User: A methionine sits at one end of a mostly helical site on an archaeal DUF2267 domain-containing protein. That protein is the target, and the binder is a nanobody.

Target: MVSYTEKQVAMVSAVSEVLRLRKTMGAMTPEEMMRDLTKFLRYTDKEELKVLMVAAASKALSLITKTPGLRDKEVMGMIVQEMPDMISDVEANLR

Starting nanobody: DVQLQASGGGSVQAGGSLRLSCVASQNISRFYMLGWYRQVPGSQRERVALILFDEIEYAGSVEGRFTISRDNAKNSIYLQMNNLKPEDSAVYYCRALGASSYWGQGTQVTVSS

Backbone model:
């Protein structure tokens, strides 16, 4: 039902939100960040997309924590390159 | 790398309660999705309850009867199941999603009429 393109758009949107929040992180508590990300999940009412958005956001957060110097384009490029595997991993065992 | 151990299943009469536990081998604060799924033989696993960042979502069939919670200090996720019905019988699996997805081994819940 949900197309691959819809999955891609949702995941990119979630990563973009993480990158936007990184620019304000010095002024934001972890609780404020989680609240912002939680509100962003309401972009869709499709639970399948929400799970993928969390996966993409989680990967982006991991990358910027491990390598703080990565630019936005570098983070996004790495996520896009890994996206098919991320979707497969998230959807495994739901057949 | 991360191991999840589910427990607390068993047999119970309809109307009864059970509490499922899932203990992680690593700090669960790094996982931005935590949840419970269930599976009846011959069917796909289905969502029961999820914590997505700070949002909690339930399947409609369990809302009002089941409560998901977490305890970061104990690296544990719980599912309190009240007013159990025969259709709740299934293997229940916990799941943690961060950069990768991890599943517990499952715990059987059987609800008798």
């Amino acid at each position: 039902m949900v197309s691959y393109t819809e999955k891609q758009v949702a995941m990119v949107s979630a990563v973009s939100e993480v990158l936007r929040l990184r620019k304000t992180m010095g002024a934001m508590t972890p609780e404020e960040m989680m609240r912002d990300l939680t509100k962003f999940l309401r972009y869709t009412d499709k639970e399948e997309l929400k799970v993928l958005m969390v996966a993409a956001a989680s990967k982006a957060l991991s990358l910027i924590t491990k390598t703080p110097g990565l630019r936005d384009k570098e983070v996004m490029g790495m996520i896009v390159q890994e996206m098919p595997d991320m979707i497969s991993d998230v959807e495994a065992n739901l057949r | 790398d991360v191991q999840l151990q589910a427990s607390g299943g068993g047999s119970v009469q309809a109307g009864g309660s059970l509490r499922l536990s899932c203990v992680a081998s690593q700090n669960i604060s790094r996982f931005y999705m935590l949840g419970w799924y269930r599976q009846v033989p011959g069917s796909q696993r289905e969502r029961v309850a999820l914590i997505l960042f700070d949002e909690i979502e339930y399947a409609g069939s369990v809302e009002g009867r089941f409560t998901i919670s977490r305890d970061n200090a104990k690296n544990s996720i719980y599912l309190q199941m009240n007013n159990l019905k025969p259709e709740d019988s299934a293997v229940y699996y916990c799941r943690a999603l961060g950069a990768s997805s991890y599943w517990g081994q499952g715990t059987q819940v059987t609800v008798s009429s």

How are edits judged?

Advisor: Every structure and binding outcome here is computed, with nothing measured at the bench. Each candidate is compared with the template, the best design so far. Numbering is sequential along each chain, not by an antibody scheme.

User: What does Y32T/F53A/G98F do to affinity?

Advisor: It reduces predicted affinity. Y32 in CDR1 and F53 in CDR2 flank target M34, while G98 in CDR3 grazes target A55 and S58. The candidate has no reliable pose. Removing both rings may cost packing, but the edits cannot be separated.

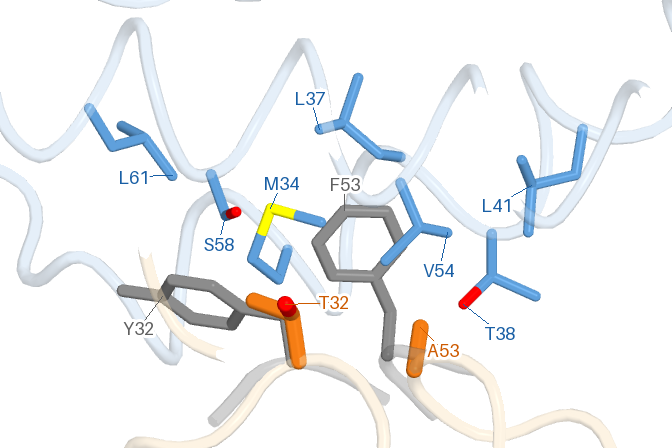
F53A and Y32T near target M34, L37 and V54, with old side chains gray, new ones orange and target residues blue. In every panel, a dashed line is a polar contact in that particular model; the description keeps to bonds found in a majority of the models.

User: What's the binding outcome of Y32F/L50Y/L97K?

Advisor: A predicted reduction, with no dependable pose. In the template, CDR2's L50 skims target V51 and CDR3's L97 rests on target A55. Lysine may suit that nonpolar surface poorly, though it isn't tested alone.

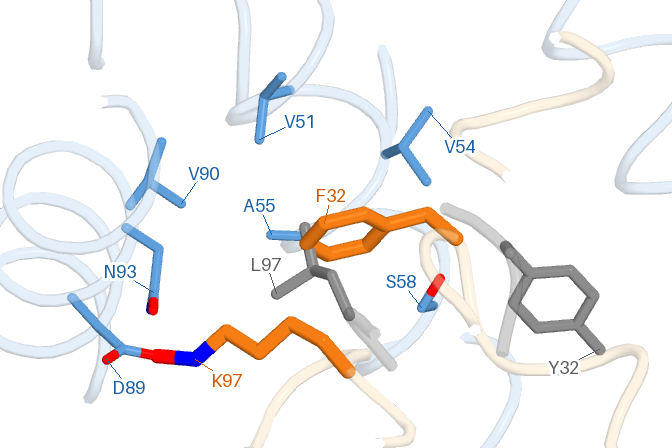
Y32F and L97K with target V54, A55 and S58.

User: Would you keep D54Y or drop it?

Advisor: Drop it; modelled binding suffers. D54 in CDR2 lies against target T38 and hydrogen-bonds to it through the backbone. Tyrosine may be too bulky here, but its placement is uncertain.

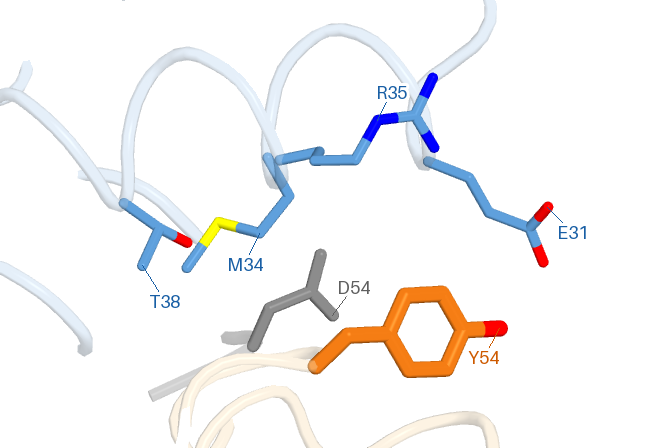
D54Y beside target R35 and T38.

User: How does A99G affect affinity?

Advisor: It lowers expected affinity, leaving the pose unresolved. A99 in CDR3 only brushes target S58 and K59. Glycine removes that methyl group and may loosen the loop.

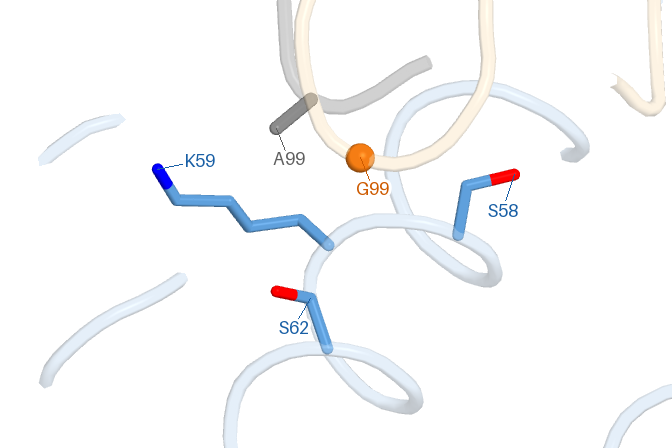
A99G beside target S58 and K59.

User: What comes of E57H?

Advisor: Weaker predicted binding, without a trustworthy pose. E57 in CDR2 salt-bridges target K50, despite lying near the negative target E47. Largely neutral histidine probably cannot replace that pairing.

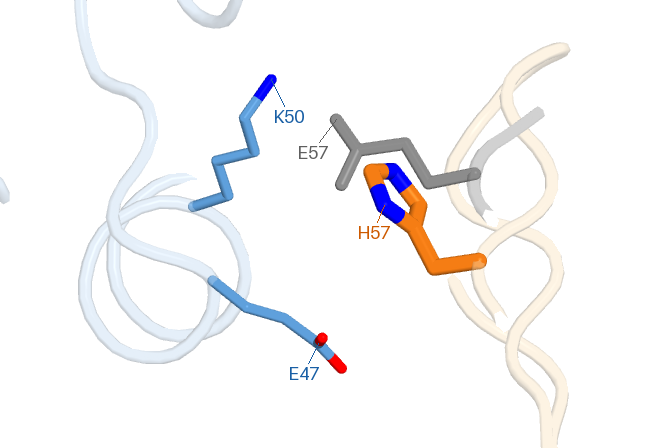
E57H with target E47 and K50.

User: Keep or drop Y32M?

Advisor: Keep it as the new template; predicted binding improves. Tyrosine contacts target M34, S58 and L61, whereas methionine contacts target M34, L37 and V54. Its flexible chain plausibly fits this hydrophobic patch better. Binder L97 also gains target V51 and V54.

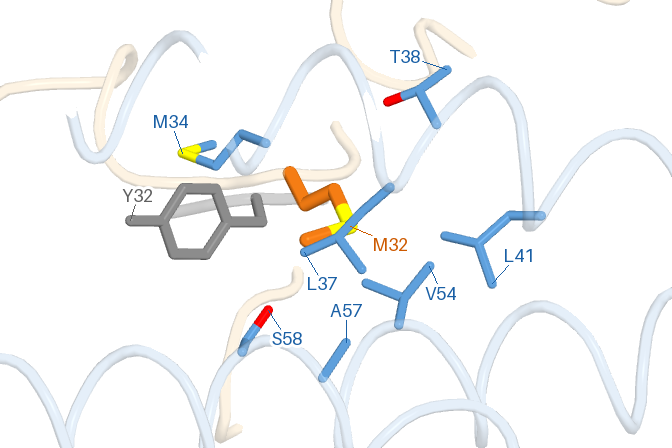
Y32M among target M34, L37 and V54.

User: What does L97V/A99V/S100R do to affinity?

Advisor: It raises computed affinity, and all three CDR3 edits carry forward. V97 retains leucine's contacts with target V51 and V54, and V99 retains alanine's with target S58 and K59. Where serine hardly reaches target D89, R100 forms a salt bridge. That could help, though no edit is isolated.

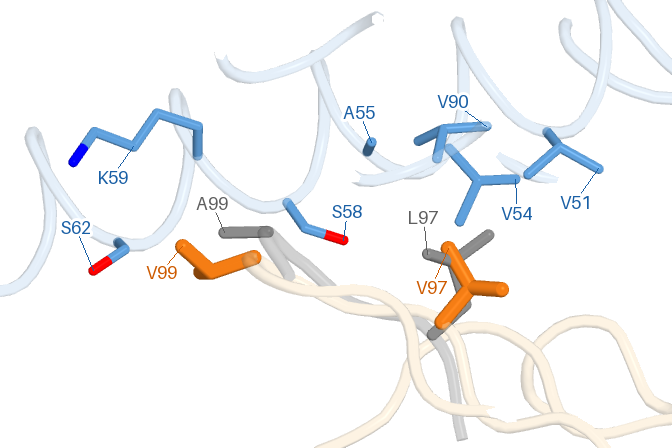
A99V and L97V facing target V51, V54, S58 and K59.

User: What's the outcome of M33L/L50F/F53V?

Advisor: A predicted improvement, making this the template. L33 in CDR1 stays on target V51 and V54. F50 presses against target V51, where leucine only skirts target E47 and K50. V53 keeps target M34 but gives up the ring's contacts with target E31, R35 and T38. The credit belongs to the set.

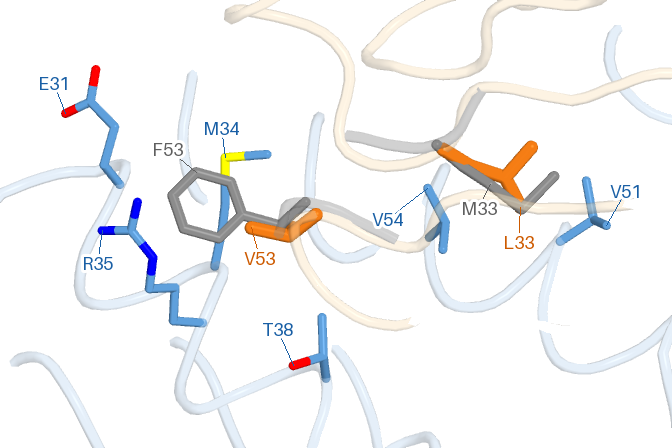
F53V and M33L with target M34, V51 and V54.

User: Would you keep R30L/E55W/G98P?

Advisor: Drop it; modelled binding suffers badly, and no clear pose emerges. R30 in CDR1 has no steady partner, but E55 in CDR2 salt-bridges target R42. Tryptophan removes that charge, and proline may distort CDR3 beside target A55. Either could contribute.

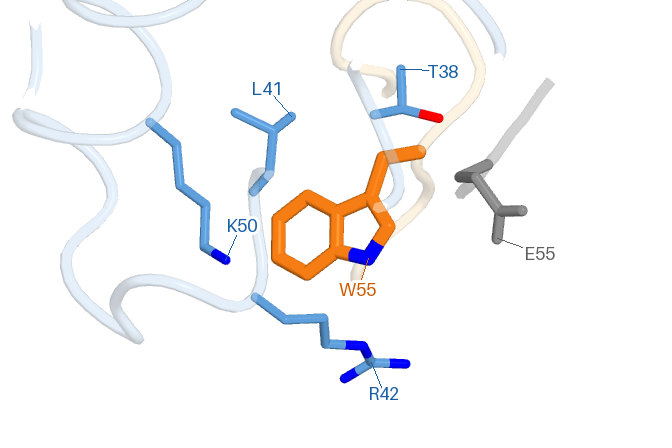
E55W near target T38 and R42.

User: How does L52T/V53D/G98Q affect affinity?

Advisor: It sharply reduces predicted affinity, with no settled pose. CDR2's L52 and CDR3's G98 lightly touch target V54, and V53 sits on target M34. Polar replacements may collectively mismatch this greasy surface.

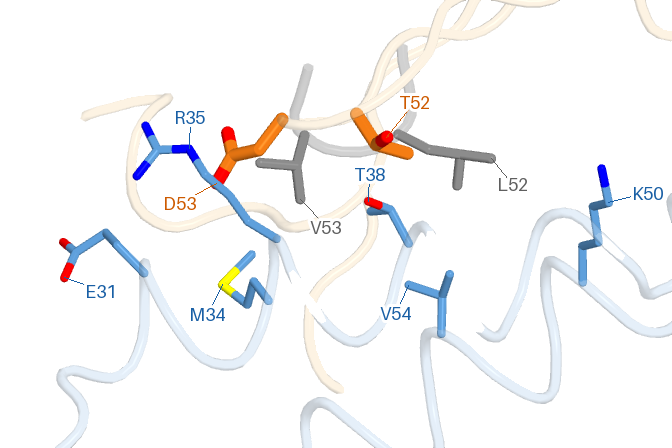
V53D and L52T, overlaid on the earlier design's pose, near target M34, T38 and V54.

User: What's the binding outcome of M32W?

Advisor: No meaningful predicted shift, so M32 stays. Tryptophan keeps target M34, trading target V54 for target P30, E31, S58 and L61. Binder V97 also loses target V54, so the wider reach may merely offset those losses.

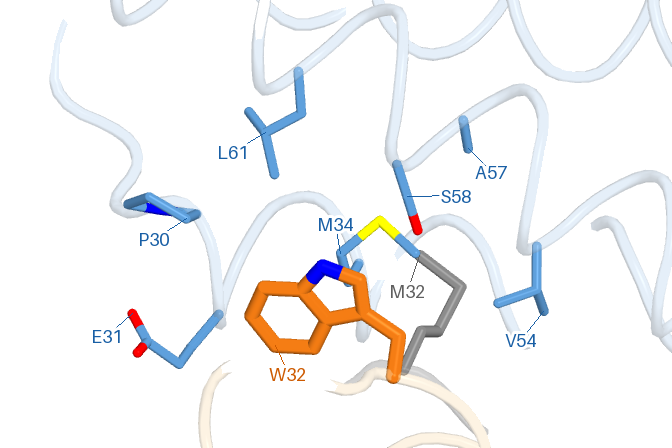
M32W with target P30, M34, V54 and L61.

User: Keep or drop D54Q?

Advisor: Either way; expected binding barely shifts, and D54 stays. In this template, aspartate salt-bridges target R35, while glutamine simply lies against it. The charge appears dispensable.

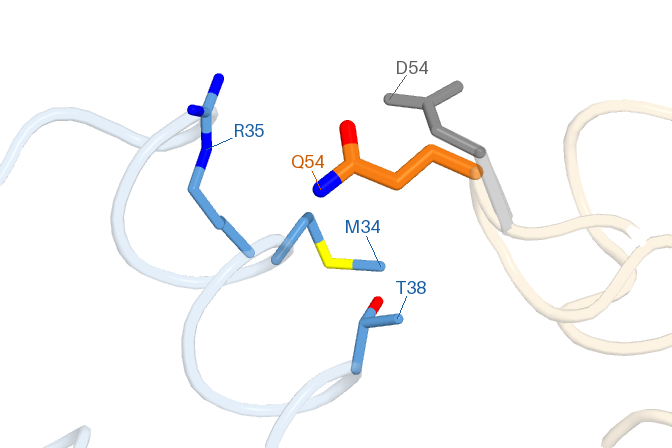
D54Q beside target R35.

User: What does S101Y do to affinity?

Advisor: It greatly reduces modelled affinity. S101 in CDR3 makes a backbone hydrogen bond to target D89. Tyrosine loses it while contacting target A55, D89, V90 and N93. The ring may displace the binder, since framework R45 and R47 lose packing on target N93 and E47, respectively.

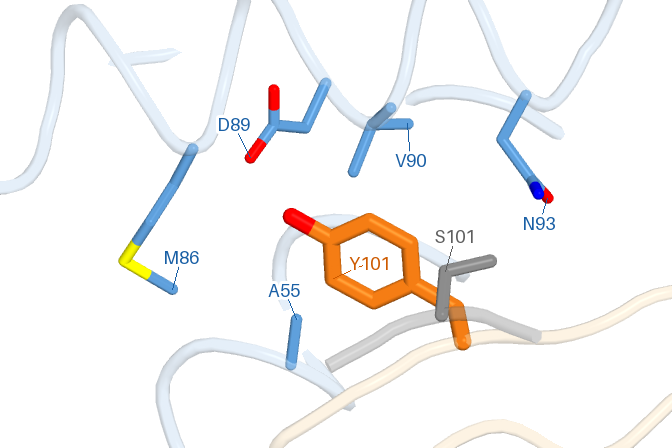
S101Y among target A55, D89, V90 and N93.

User: What results from L33T/D54Y/V99D?

Advisor: A large predicted reduction, with no credible pose. The edits replace nonpolar side chains facing target V51 and V54 (L33) and target S58 and K59 (V99), and remove D54's bridge to target R35. D54Y lowers predicted binding alone in the starting design, but its share here is unknown.

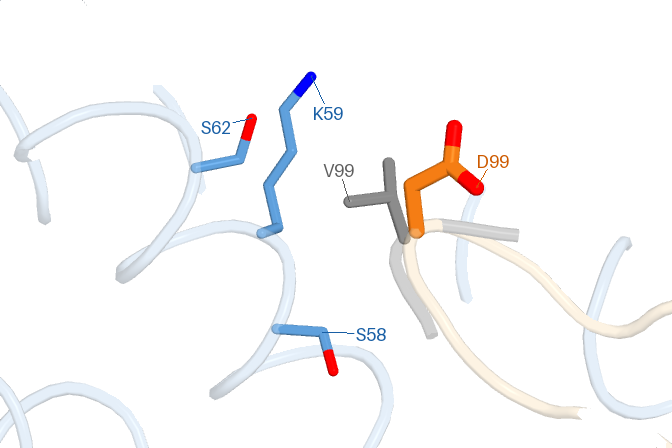
V99D, overlaid on the earlier design's pose, near target S58 and K59.

User: Would you keep V97L?

Advisor: Drop it; computed binding falls steeply and the pose becomes uncertain. V97 nestles against target V51 and V54. Leucine occupies this position in earlier templates, so perhaps the edits made since leave it less room.

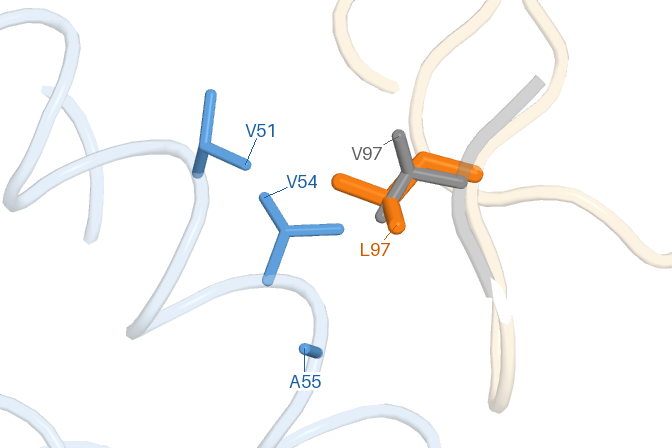
V97L facing target V51, V54 and A55.

User: How does L52D change affinity?

Advisor: It cuts predicted affinity heavily. Leucine grazes target T38 and V54, whereas aspartate contacts target T38 and salt-bridges target R42. The pose shifts and binder L33 loses target V51, suggesting that the bridge comes at the expense of hydrophobic packing.

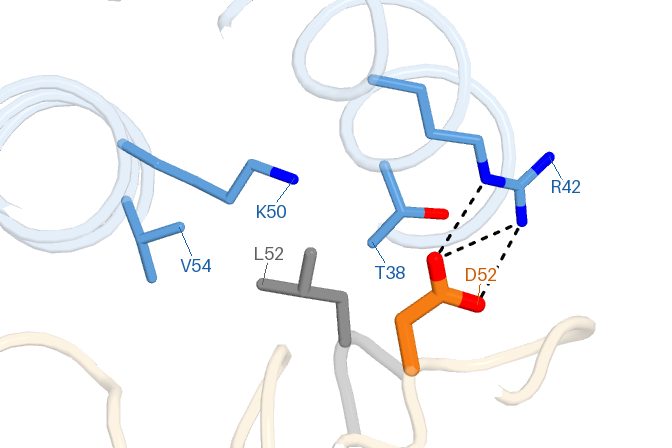
L52D near target T38, R42 and V54.

User: What's the binding outcome of L52I?

Advisor: A large predicted improvement, so it becomes the template. Isoleucine keeps the light contacts with target T38 and V54 and adds target L41 and K50, while binder E57 gains packing on target K50. Its branching may fit better, but such small changes don't fully explain the gain.

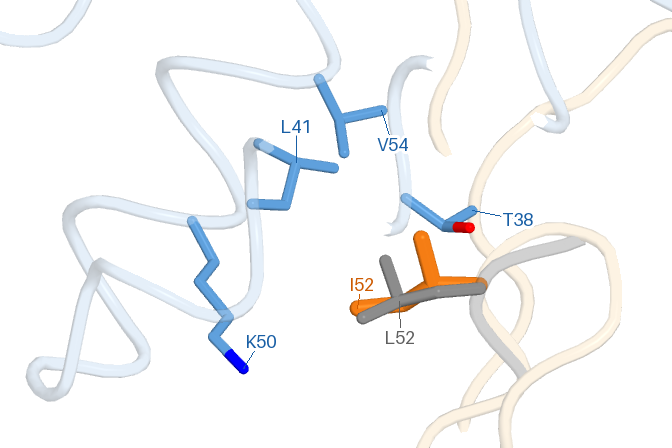
L52I among target T38, L41, K50 and V54.

User: Which design is best overall?

Advisor: The one carrying Y32M/M33L/L50F/L52I/F53V/L97V/A99V/S100R. It is predicted to bind far better than the start, with a confidently modelled interface.

Final nanobody: DVQLQASGGGSVQAGGSLRLSCVASQNISRFMLLGWYRQVPGSQRERVAFIIVDEIEYAGSVEGRFTISRDNAKNSIYLQMNNLKPEDSAVYYCRAVGVRSYWGQGTQVTVSS

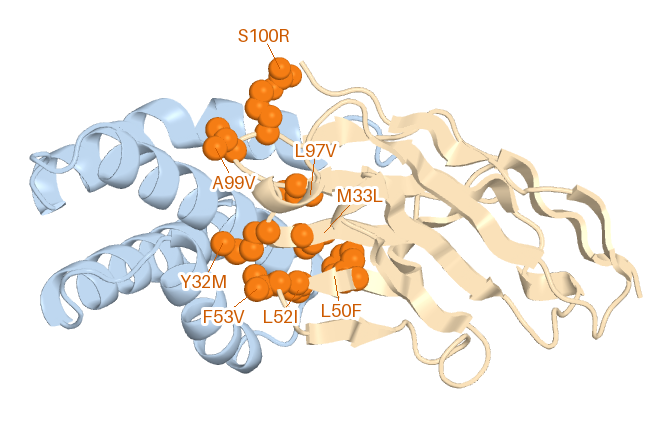
The whole final complex, with the target pale blue, the binder pale orange and side chains that differ from the start as orange spheres.

User: What does this target want from a binder?

Advisor: The predictions favor nonpolar side chains over target M34, L37, V51 and V54, supplied by binder M32, L33, F50, V53 and V97. Isoleucine is preferred at binder position 52, while position 32 also accepts tryptophan.

Around that patch, they favor complementary charges: binder E55 with target R42, E57 with target K50, R47 with target E47 and R100 with target D89. Binder position 54 can be aspartate or glutamine. Framework R45 and W103 hold the target's tail around N93 and L94.

They disfavor tyrosine at binder positions 54 and 101, aspartate at 52, histidine at 57, glycine at 99 and, in the later template, leucine at 97. An extra contact or salt bridge seems worthwhile only if the central packing survives.